Biochemist: A tyrosine stands out from a helix of our target, the small ribosomal subunit protein uS3, amid several lysines and arginines. We have a 92-residue minibinder aimed at that surface.

The target: MMAVERIFVREGIKEADLQEYLRKKFEHAGYSRAEIERTPIGTRIIIYAYKPGLIIGRSGRKIDELVDEIKQKFRIENPLIDVREVINPYLDANIVARRIARAIERGINYKKVALYYLSQIMKAGAIGALIVISGKIMGKERSRRVKFKDGFIATSGEYAERLVDRAQAQALIKFGIVGVEVRIMKEMPKEFIFEKKIEKGEKSEEEKGVSEENKGGAVGTTEEKAQ

The starting binder: SLEELKMLFPFFVKPEGKERFEKIELSEETKEKLEKLKELLRKYRETGEGEDELELAADEFQELAIEDFFRQGGEAKEAPNFMAFLVKKDLQ

Predicted starting complex, target first:
């Protein structure tokens, strides 16, 4: 009983160490997060980053080196590494949270940073966003929690679980630790979509009409028969 | 050229002469990143390669320049205008 519990704790610490290793190693490539899945034949590691080419390297050389490092450092058999792209960093909660945390560590006013990134998130096309900054802000003994919100963001169970990208980061400052939480909602729940969005019409029509299909409406056109 | 700069710094510009933007001093770290960005932009213009590195360098420069702006009294809503000013002044 006790030995089994210790084994599970040790595996959890190993995964946490791997997560932190990947985050530090690939910060320069716009690292977002890693998903680590155990399978019967090995460990699948999916890395999400803004510039995956900087992780993969020329002809996959860097990724092969990473496989060897993970095997040796973390004693993981048959690591299978996949790298996926984060298209817009301002719509990725992990990237934004870390950028805010870094700015706060560098002494930048937390209100200005939060408002700036909130604006950038909304300009990138988010439906809504929430940034929460907490801790001993402004050098006070008393902890505070300040929220910066724009747009619509689901707060109730199922929608918040399904449609909201959430992340946390920490800023180590002179007075202690400041927590940064970011939530980004990119899609409306389908239950909230109204007729007027669909009544923009042209998108429905455009979605229906595949371009080359319409071009193929030349589908044995008279011009082609001459040839 | 102008198309490359718009791709790297997609923001709305109100280029009215804000005298206080000229008074904002970039830190040494920010100046270093600016020079790196200029070199990468020059290489991209000549070869068409290195777009990923160029985009990351632009992003890094923007991050540090915005921090310098805030440190010196800049406001969040003015930050895009400040970046537009820097792009025109230093990158063309």
């Amino acid at each position: 009983m006790m030995a089994v519990e210790r084994i599970f704790v040790r595996e959890g610490i190993k995964e946490a160490d791997l997560q932190e290793y990947l985050r530090k190693k690939f910060e320069h490539a716009g690292y977002s997060r890693a998903e680590i899945e155990r399978t019967p034949i090995g460990t699948r590691i999916i890395i999400y980053a803004y510039k995956p080419g900087l992780i993969i390297g020329r002809s996959g050389r860097k990724i092969d080196e990473l496989v060897d490092e993970i095997k040796q450092k973390f004693r993981i058999e048959n690591p299978l590494i996949d790298v996926r792209e984060v298209i817009n960093p301002y719509l990725d909660a992990n990237i934004v949270a870390r950028r805010i945390a870094r700015a706060i560590e560098r002494g930048i006013n937390y209100k200005k940073v939060a408002l700036y990134y909130l604006s950038q998130i909304m300009k990138a096309g988010a439906i809504g966003a929430l940034i929460v900054i907490s801790g001993k802000i402004m050098g006070k003994e008393r902890s505070r929690r300040v929220k910066f919100k724009d747009g619509f963001i689901a707060t109730s169970g199922e929608y918040a679980e399904r449609l909201v990208d959430r992340a946390q980061a920490q800023a180590l400052i002179k007075f202690g630790i400041v927590g940064v939480e970011v939530r980004i909602m990119k899609e409306m729940p389908k239950e909230f979509i109204f007729e007027k969005k669909i009544e923009k019409g042209e998108k429905s029509e455009e979605e229906k009409g595949v371009s080359e299909e319409n071009k193929g409406g030349a589908v044995g056109t008279t011009e082609e028969k001459a040839q | 050229s102008l198309e490359e700069l718009k791709m790297l710094f997609p923001f709305f510009v109100k280029p009215e002469g804000k005298e206080r933007f000229e008074k904002i001093e970039l830190s040494e770290e920010t100046k270093e990143k600016l020079e790196k960005l200029k070199e990468l932009l020059r290489k991209y213009r000549e070869t068409g390669e290195g777009e990923d590195e160029l985009e990351l360098a632009a992003d890094e420069f923007q991050e540090l320049a915005i921090e310098d702006f805030f440190r010196q009294g800049g406001e969040a809503k003015e930050a895009p205008n400040f970046m537009a000013f820097l792009v025109k002044k230093d990158l063309q």

How do they fit together?

Structural biologist: Nothing here has been made or assayed, so every structure and outcome is a prediction. That tyrosine is the target's Tyr116, and the binder surrounds it with Gln62, Ile66 and Phe70 from helix 4 and Ala76 and Ala79 from helix 5. Acidic residues along helix 4 pair with the target's Lys51, Arg99, Arg102 and Arg106.

Biochemist: Each step alters the parent sequence, the best binder so far. What happens with D52Y, E67S and E75Q?

Structural biologist: They rank far worse. In the parent, Asp52 forms a salt bridge with the target's Lys51, Glu67 forms one with Arg106, and loop residue Glu75 only grazes Lys112. The variant has no reliable placement. Stripping negative charge from a binder facing a basic surface may be the trouble, but the swaps can't be judged separately.

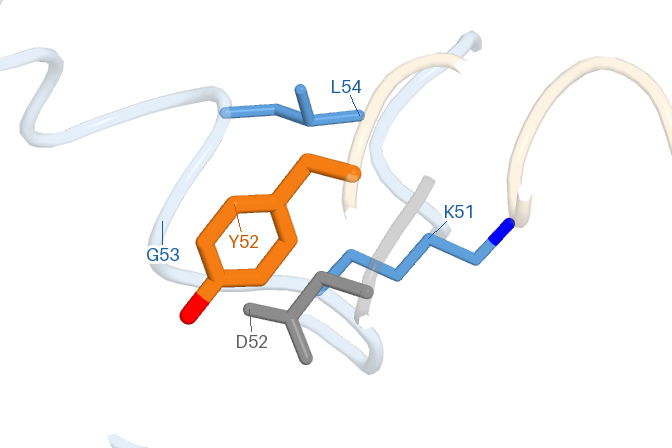
D52Y near the target's Lys51, Gly53 and Leu54, with the old side chain gray, the new one orange and target residues blue. Only one of the repeated predictions is pictured each time, with dashes for its possible hydrogen bonds; the text follows the consensus of the predictions, so the two can differ.

Biochemist: And Q62P with G74E?

Structural biologist: Far worse again. Gln62 had a hydrogen bond to the target's Tyr116, and Gly74, in the loop after helix 4, a backbone hydrogen bond to Lys112. The new arrangement is uncertain. Proline tends to disrupt a helix, and glutamate is less free than glycine to make tight turns, so either could contribute.

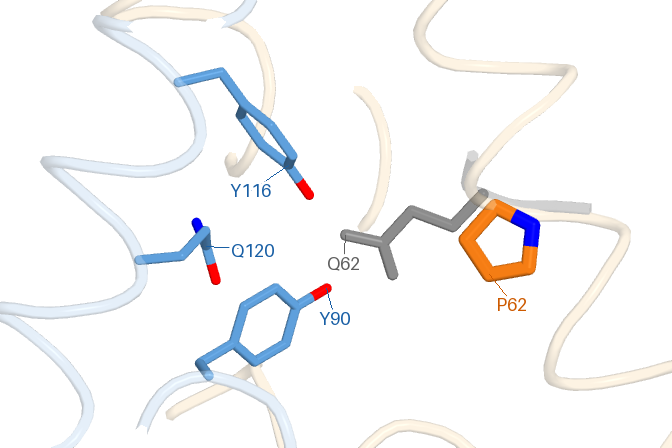
Q62P with the target's Tyr90, Tyr116 and Gln120.

Biochemist: How about F12L and D52I?

Structural biologist: That pair ranks worse, so the parent stays. Phe12 lies in a loop with no lasting target contact, whereas Asp52 pairs with the target's Lys51. Isoleucine cannot form that salt bridge, which is a possible cause, though the variant isn't docked firmly enough to tell.

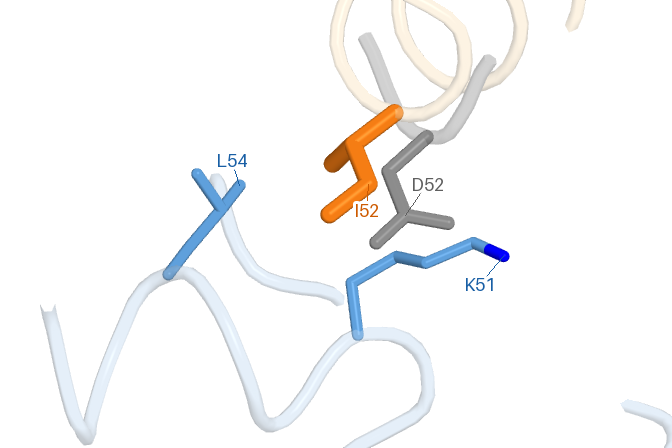
D52I beside the target's Lys51 and Leu54.

Biochemist: What does P80F do?

Structural biologist: It ranks better and joins the parent sequence. Pro80, in helix 5, hardly reached the target's Lys123. Phenylalanine lies against Tyr116, Ser119, Gln120 and Lys123, so its broad ring probably covers surface that proline left open. Elsewhere, the binder's Arg71 gains a hydrogen bond to the backbone of the target's Arg106, while the binder's Leu56 loses touch with Leu54.

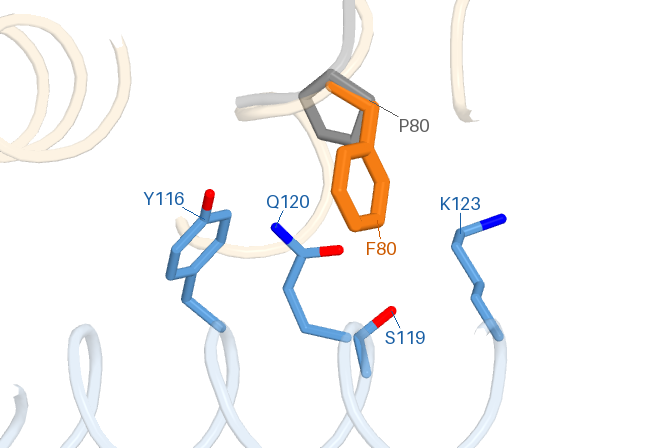
P80F with the target's Tyr116, Ser119, Gln120 and Lys123.

Biochemist: Now F11Y, G74N and E75D, all in loops.

Structural biologist: The result ranks far worse. Tyr11 rests on the target's Lys123 as phenylalanine did, Asn74 keeps the backbone bond to Lys112, and Asp75 gives up only a glancing contact. The binder's Glu63 gains a salt bridge with Arg99, while its Leu56 and Glu67 come away from the target's Ala29 and Ala103. These modest shifts don't explain so large a drop.

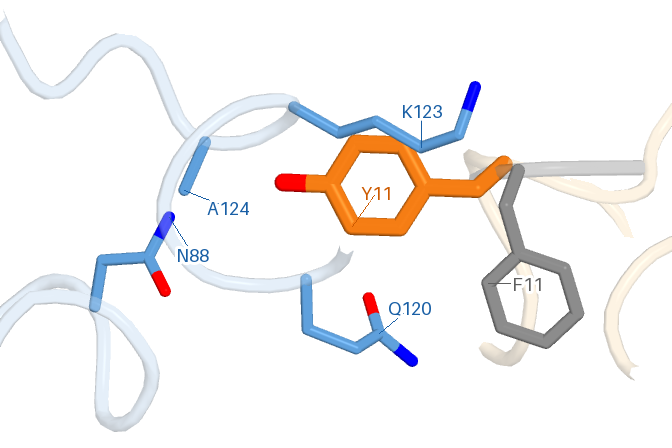
F11Y near the target's Asn88, Gln120, Lys123 and Ala124.

Biochemist: What about E55Q, I66F and A76L?

Structural biologist: Those rank far worse too. Glu55 had a salt bridge with the target's Lys51, Ile66 sat on Tyr116, and Ala76 nestled against Lys112 and Leu115. No dependable complex emerges. Larger side chains may crowd those close contacts, but the lost charge is mixed in with that.

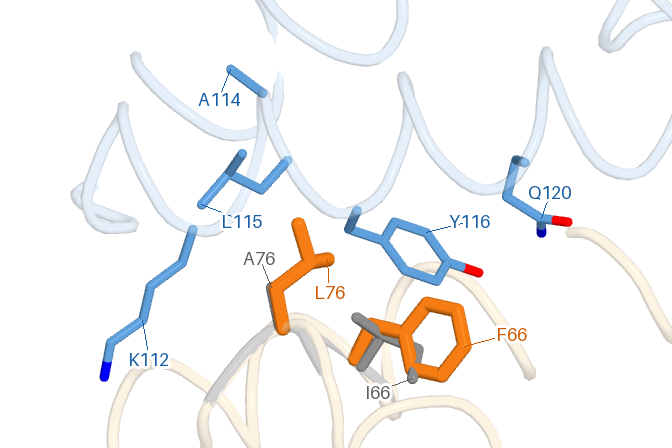
A76L and I66F, overlaid on the parent's pose, with the target's Lys112, Leu115, Tyr116 and Gln120.

Biochemist: And F11N by itself?

Structural biologist: It ranks far worse than the parent. Phe11 lay against the target's Lys123, and with asparagine the binder has no settled position. An aromatic ring suits the hydrocarbon stretch of a lysine, so this particular parent may depend on that packing.

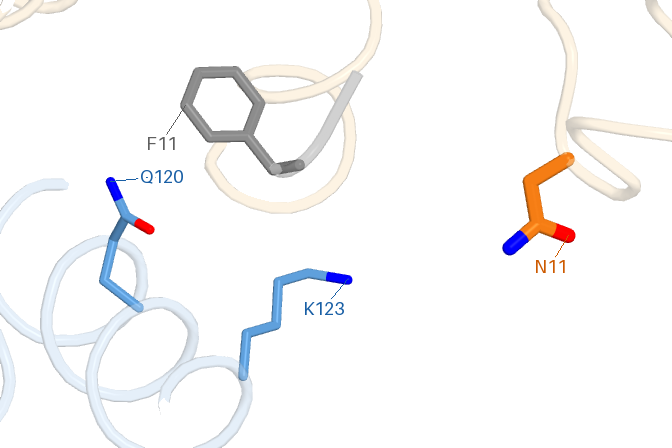
F11N, overlaid on the parent's pose, with the target's Gln120 and Lys123.

Biochemist: How do Q62K and I66L fare?

Structural biologist: The ranking is far worse. Both original residues touch the target's Tyr116, one by hydrogen bonding and the other by packing, and the new contacts can't be read with confidence. Lysine brings positive charge toward a basic surface, and leucine branches differently from isoleucine. Either might upset the fit.

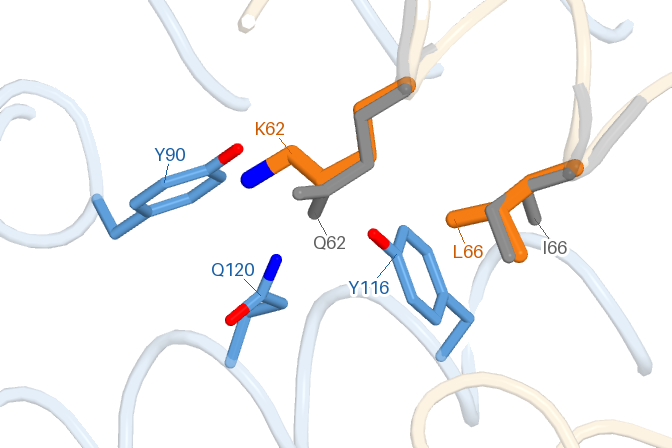
Q62K and I66L, overlaid on the parent's pose, with the target's Tyr90, Tyr116 and Gln120.

Biochemist: Suppose F11N comes with E67Y?

Structural biologist: Together they rank better, and both are carried forward. Glu67 touched the target's Ala103 and Ile108 and formed a salt bridge with Arg106. Tyr67 packs against all three and hydrogen bonds to Tyr117. Asn11 keeps the contact with Lys123 and adds a hydrogen bond to Gln120. The binder's Leu56 leaves the target's Ala29, and its Arg71 loses the bond to the Arg106 backbone.

Since F11N alone failed on the same parent, E67Y makes the difference here. Its ring and hydroxyl seem to suit this partly nonpolar patch, perhaps holding the binder well enough for Asn11 to find a partner.

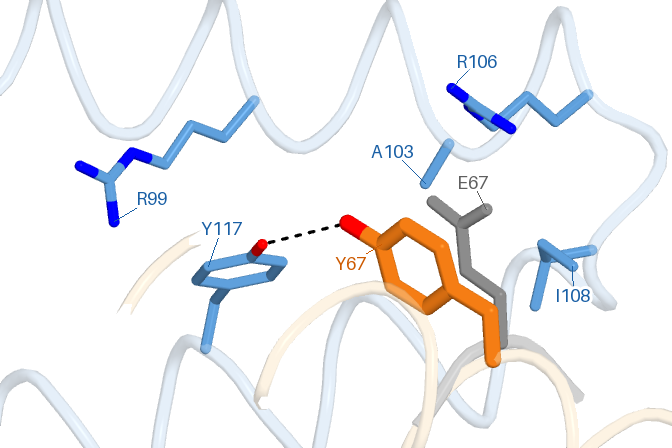
E67Y with the target's Arg99, Ala103, Arg106, Ile108 and Tyr117.

Biochemist: What follows from Q62M, Y67H and E75L?

Structural biologist: A far worse ranking, with no trustworthy placement. Methionine is a poor substitute for Gln62 in hydrogen bonding to the target's Tyr116. Histidine is smaller than Tyr67 and may not reach Tyr117, while Glu75 only brushed Lys112. The first two are plausible causes, but neither is isolated.

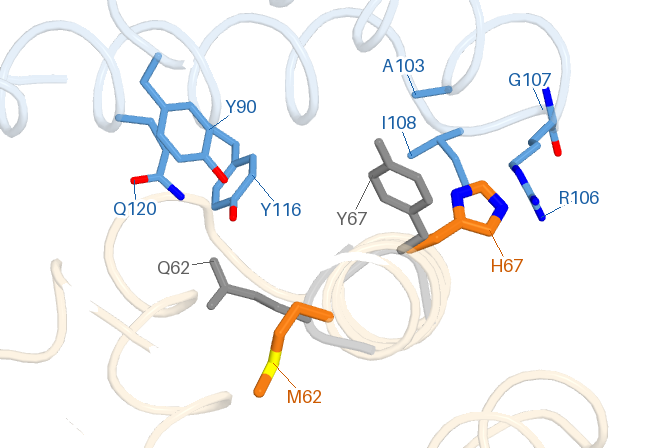
Y67H and Q62M, overlaid on the parent's pose, with the target's Tyr90, Ala103, Arg106, Ile108 and Tyr116.

Biochemist: And the step with D59S and A79L?

Structural biologist: It also ranks far worse. Asp59, on helix 4, pairs with the target's Arg99, and Ala79, on helix 5, sits against Tyr116. The variant's contacts are unresolved. Serine gives up the charge, and leucine may need more room than the tyrosine leaves.

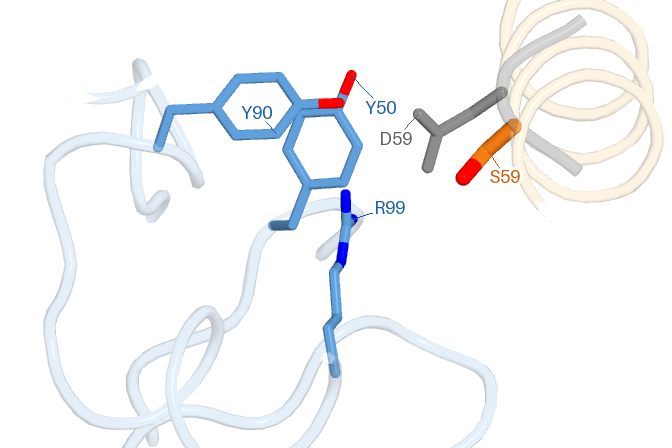
D59S, overlaid on the parent's pose, with the target's Tyr50, Tyr90 and Arg99.

Biochemist: Take N11W, G74Q and A79V.

Structural biologist: That combination ranks far worse. In the parent, Asn11 meets the target's Gln120 and Lys123, Gly74 bonds to Lys112 through the backbone, and Ala79 touches Tyr116. Every replacement is larger, so crowding is conceivable, but the predicted complex is too uncertain to locate a clash.

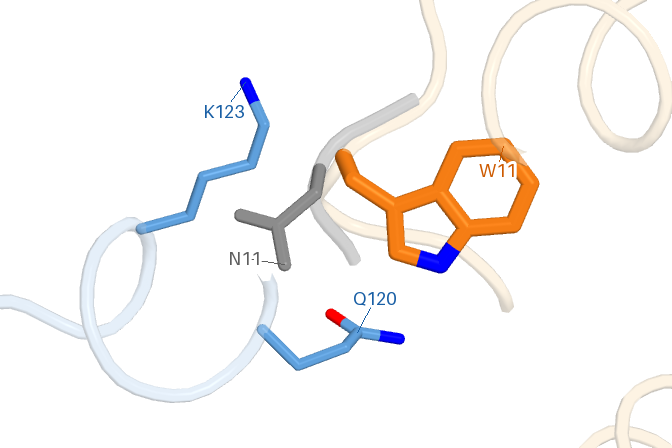
N11W, overlaid on the parent's pose, with the target's Gln120 and Lys123.

Biochemist: What does D52E give?

Structural biologist: It ranks worse, and aspartate stays. Glu52 still lies against the target's Lys51, but trades the salt bridge for a hydrogen bond to the backbone of Gly53. The binder's Leu56 also regains contact with Ala29. The extra methylene apparently carries the charge away from the lysine, suggesting that length matters here as well as charge.

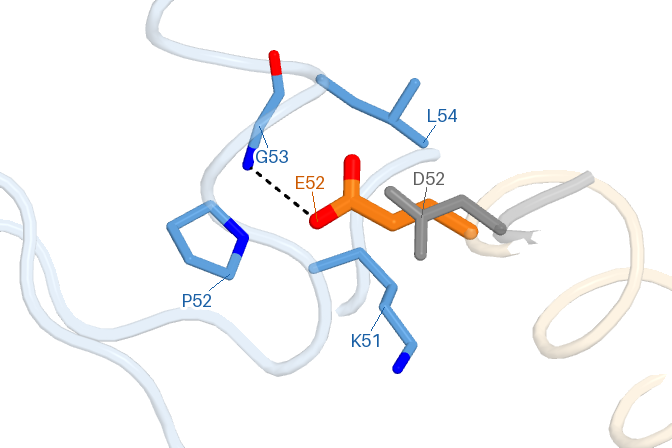
D52E with the target's Lys51, Pro52, Gly53 and Leu54.

Biochemist: And F70Q?

Structural biologist: That single swap ranks far worse. Phe70 packs among the target's Ile108, Lys112, Val113 and Tyr116, with a backbone hydrogen bond to Lys112. With glutamine, no convincing docking remains. A flexible polar chain is unlikely to fill that largely hydrophobic hollow as the ring does.

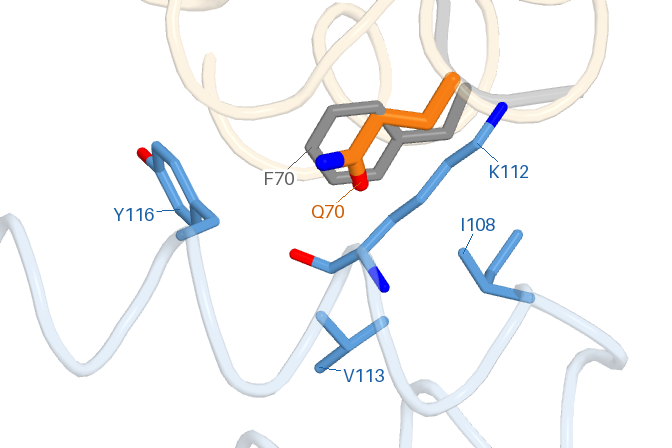
F70Q, overlaid on the parent's pose, with the target's Ile108, Lys112, Val113 and Tyr116.

Biochemist: Where do N11K, G74D and A76S land?

Structural biologist: They rank far worse, and their contacts are indeterminate. Lysine in place of Asn11 would put like charge near the target's Lys123. Aspartate could restrict the loop where Gly74 bonds to Lys112, and serine adds polarity where Ala76 meets Lys112 and Leu115. Any of these could be responsible.

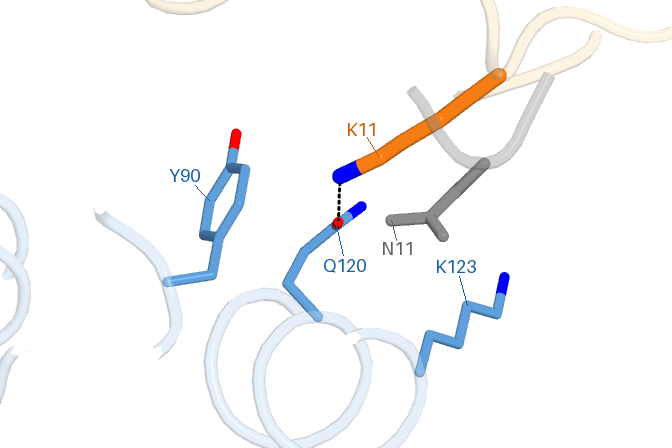
N11K near the target's Tyr90, Gln120 and Lys123.

Biochemist: What about L2E, F12L and E55K?

Structural biologist: This step ranks better, and all three swaps enter the parent sequence. Position 2, in helix 1, and position 12 make no stable target contact before or after. Glu55 had a salt bridge with the target's Lys51, and Lys55 now packs against it despite their like charges. The contacts don't account for the gain, and no one swap can take the credit.

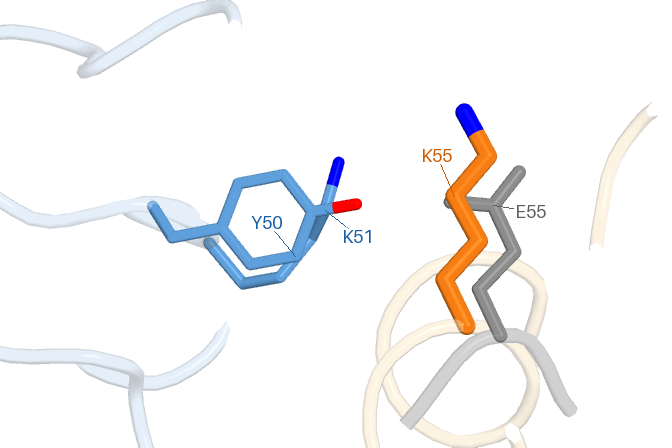
E55K beside the target's Tyr50 and Lys51.

Biochemist: Which design comes out on top?

Structural biologist: That one, carrying L2E, F11N, F12L, E55K, E67Y and P80F. It ranks far better than the start, and its interface is confidently predicted.

Its sequence: SEEELKMLFPNLVKPEGKERFEKIELSEETKEKLEKLKELLRKYRETGEGEDELKLAADEFQELAIYDFFRQGGEAKEAFNFMAFLVKKDLQ

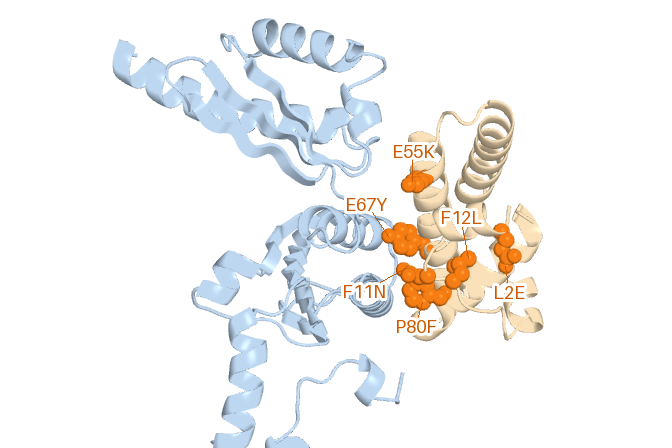
The whole final complex, with the target pale blue, the binder pale orange and side chains that differ from the start as orange spheres.

Biochemist: So what does this target want from a binder?

Structural biologist: The predictions favor aromatic rings at three binder positions: Phe70 in the hollow by the target's Ile108, Lys112 and Tyr116, Phe80 across Tyr116 to Lys123, and Tyr67 over Ala103, Arg106 and Ile108 with its hydroxyl toward Tyr117. Asn11 works alongside Tyr67, but not with glutamate there.

They favor a short acid at binder position 52 for the target's Lys51, although position 55 can do without its acid. The best design also pairs Asp59 with the target's Arg99 and Glu29 with Arg106, and sets Leu56 against Tyr50, Lys51 and Leu54.

Gln62, Ile66, Gly74, Ala76 and Ala79 look worth keeping, with the caution that they were only ever changed alongside other residues. The predictions argue against extra bulk at those last three small positions, a longer acid at 52, and a polar side chain in place of Phe70.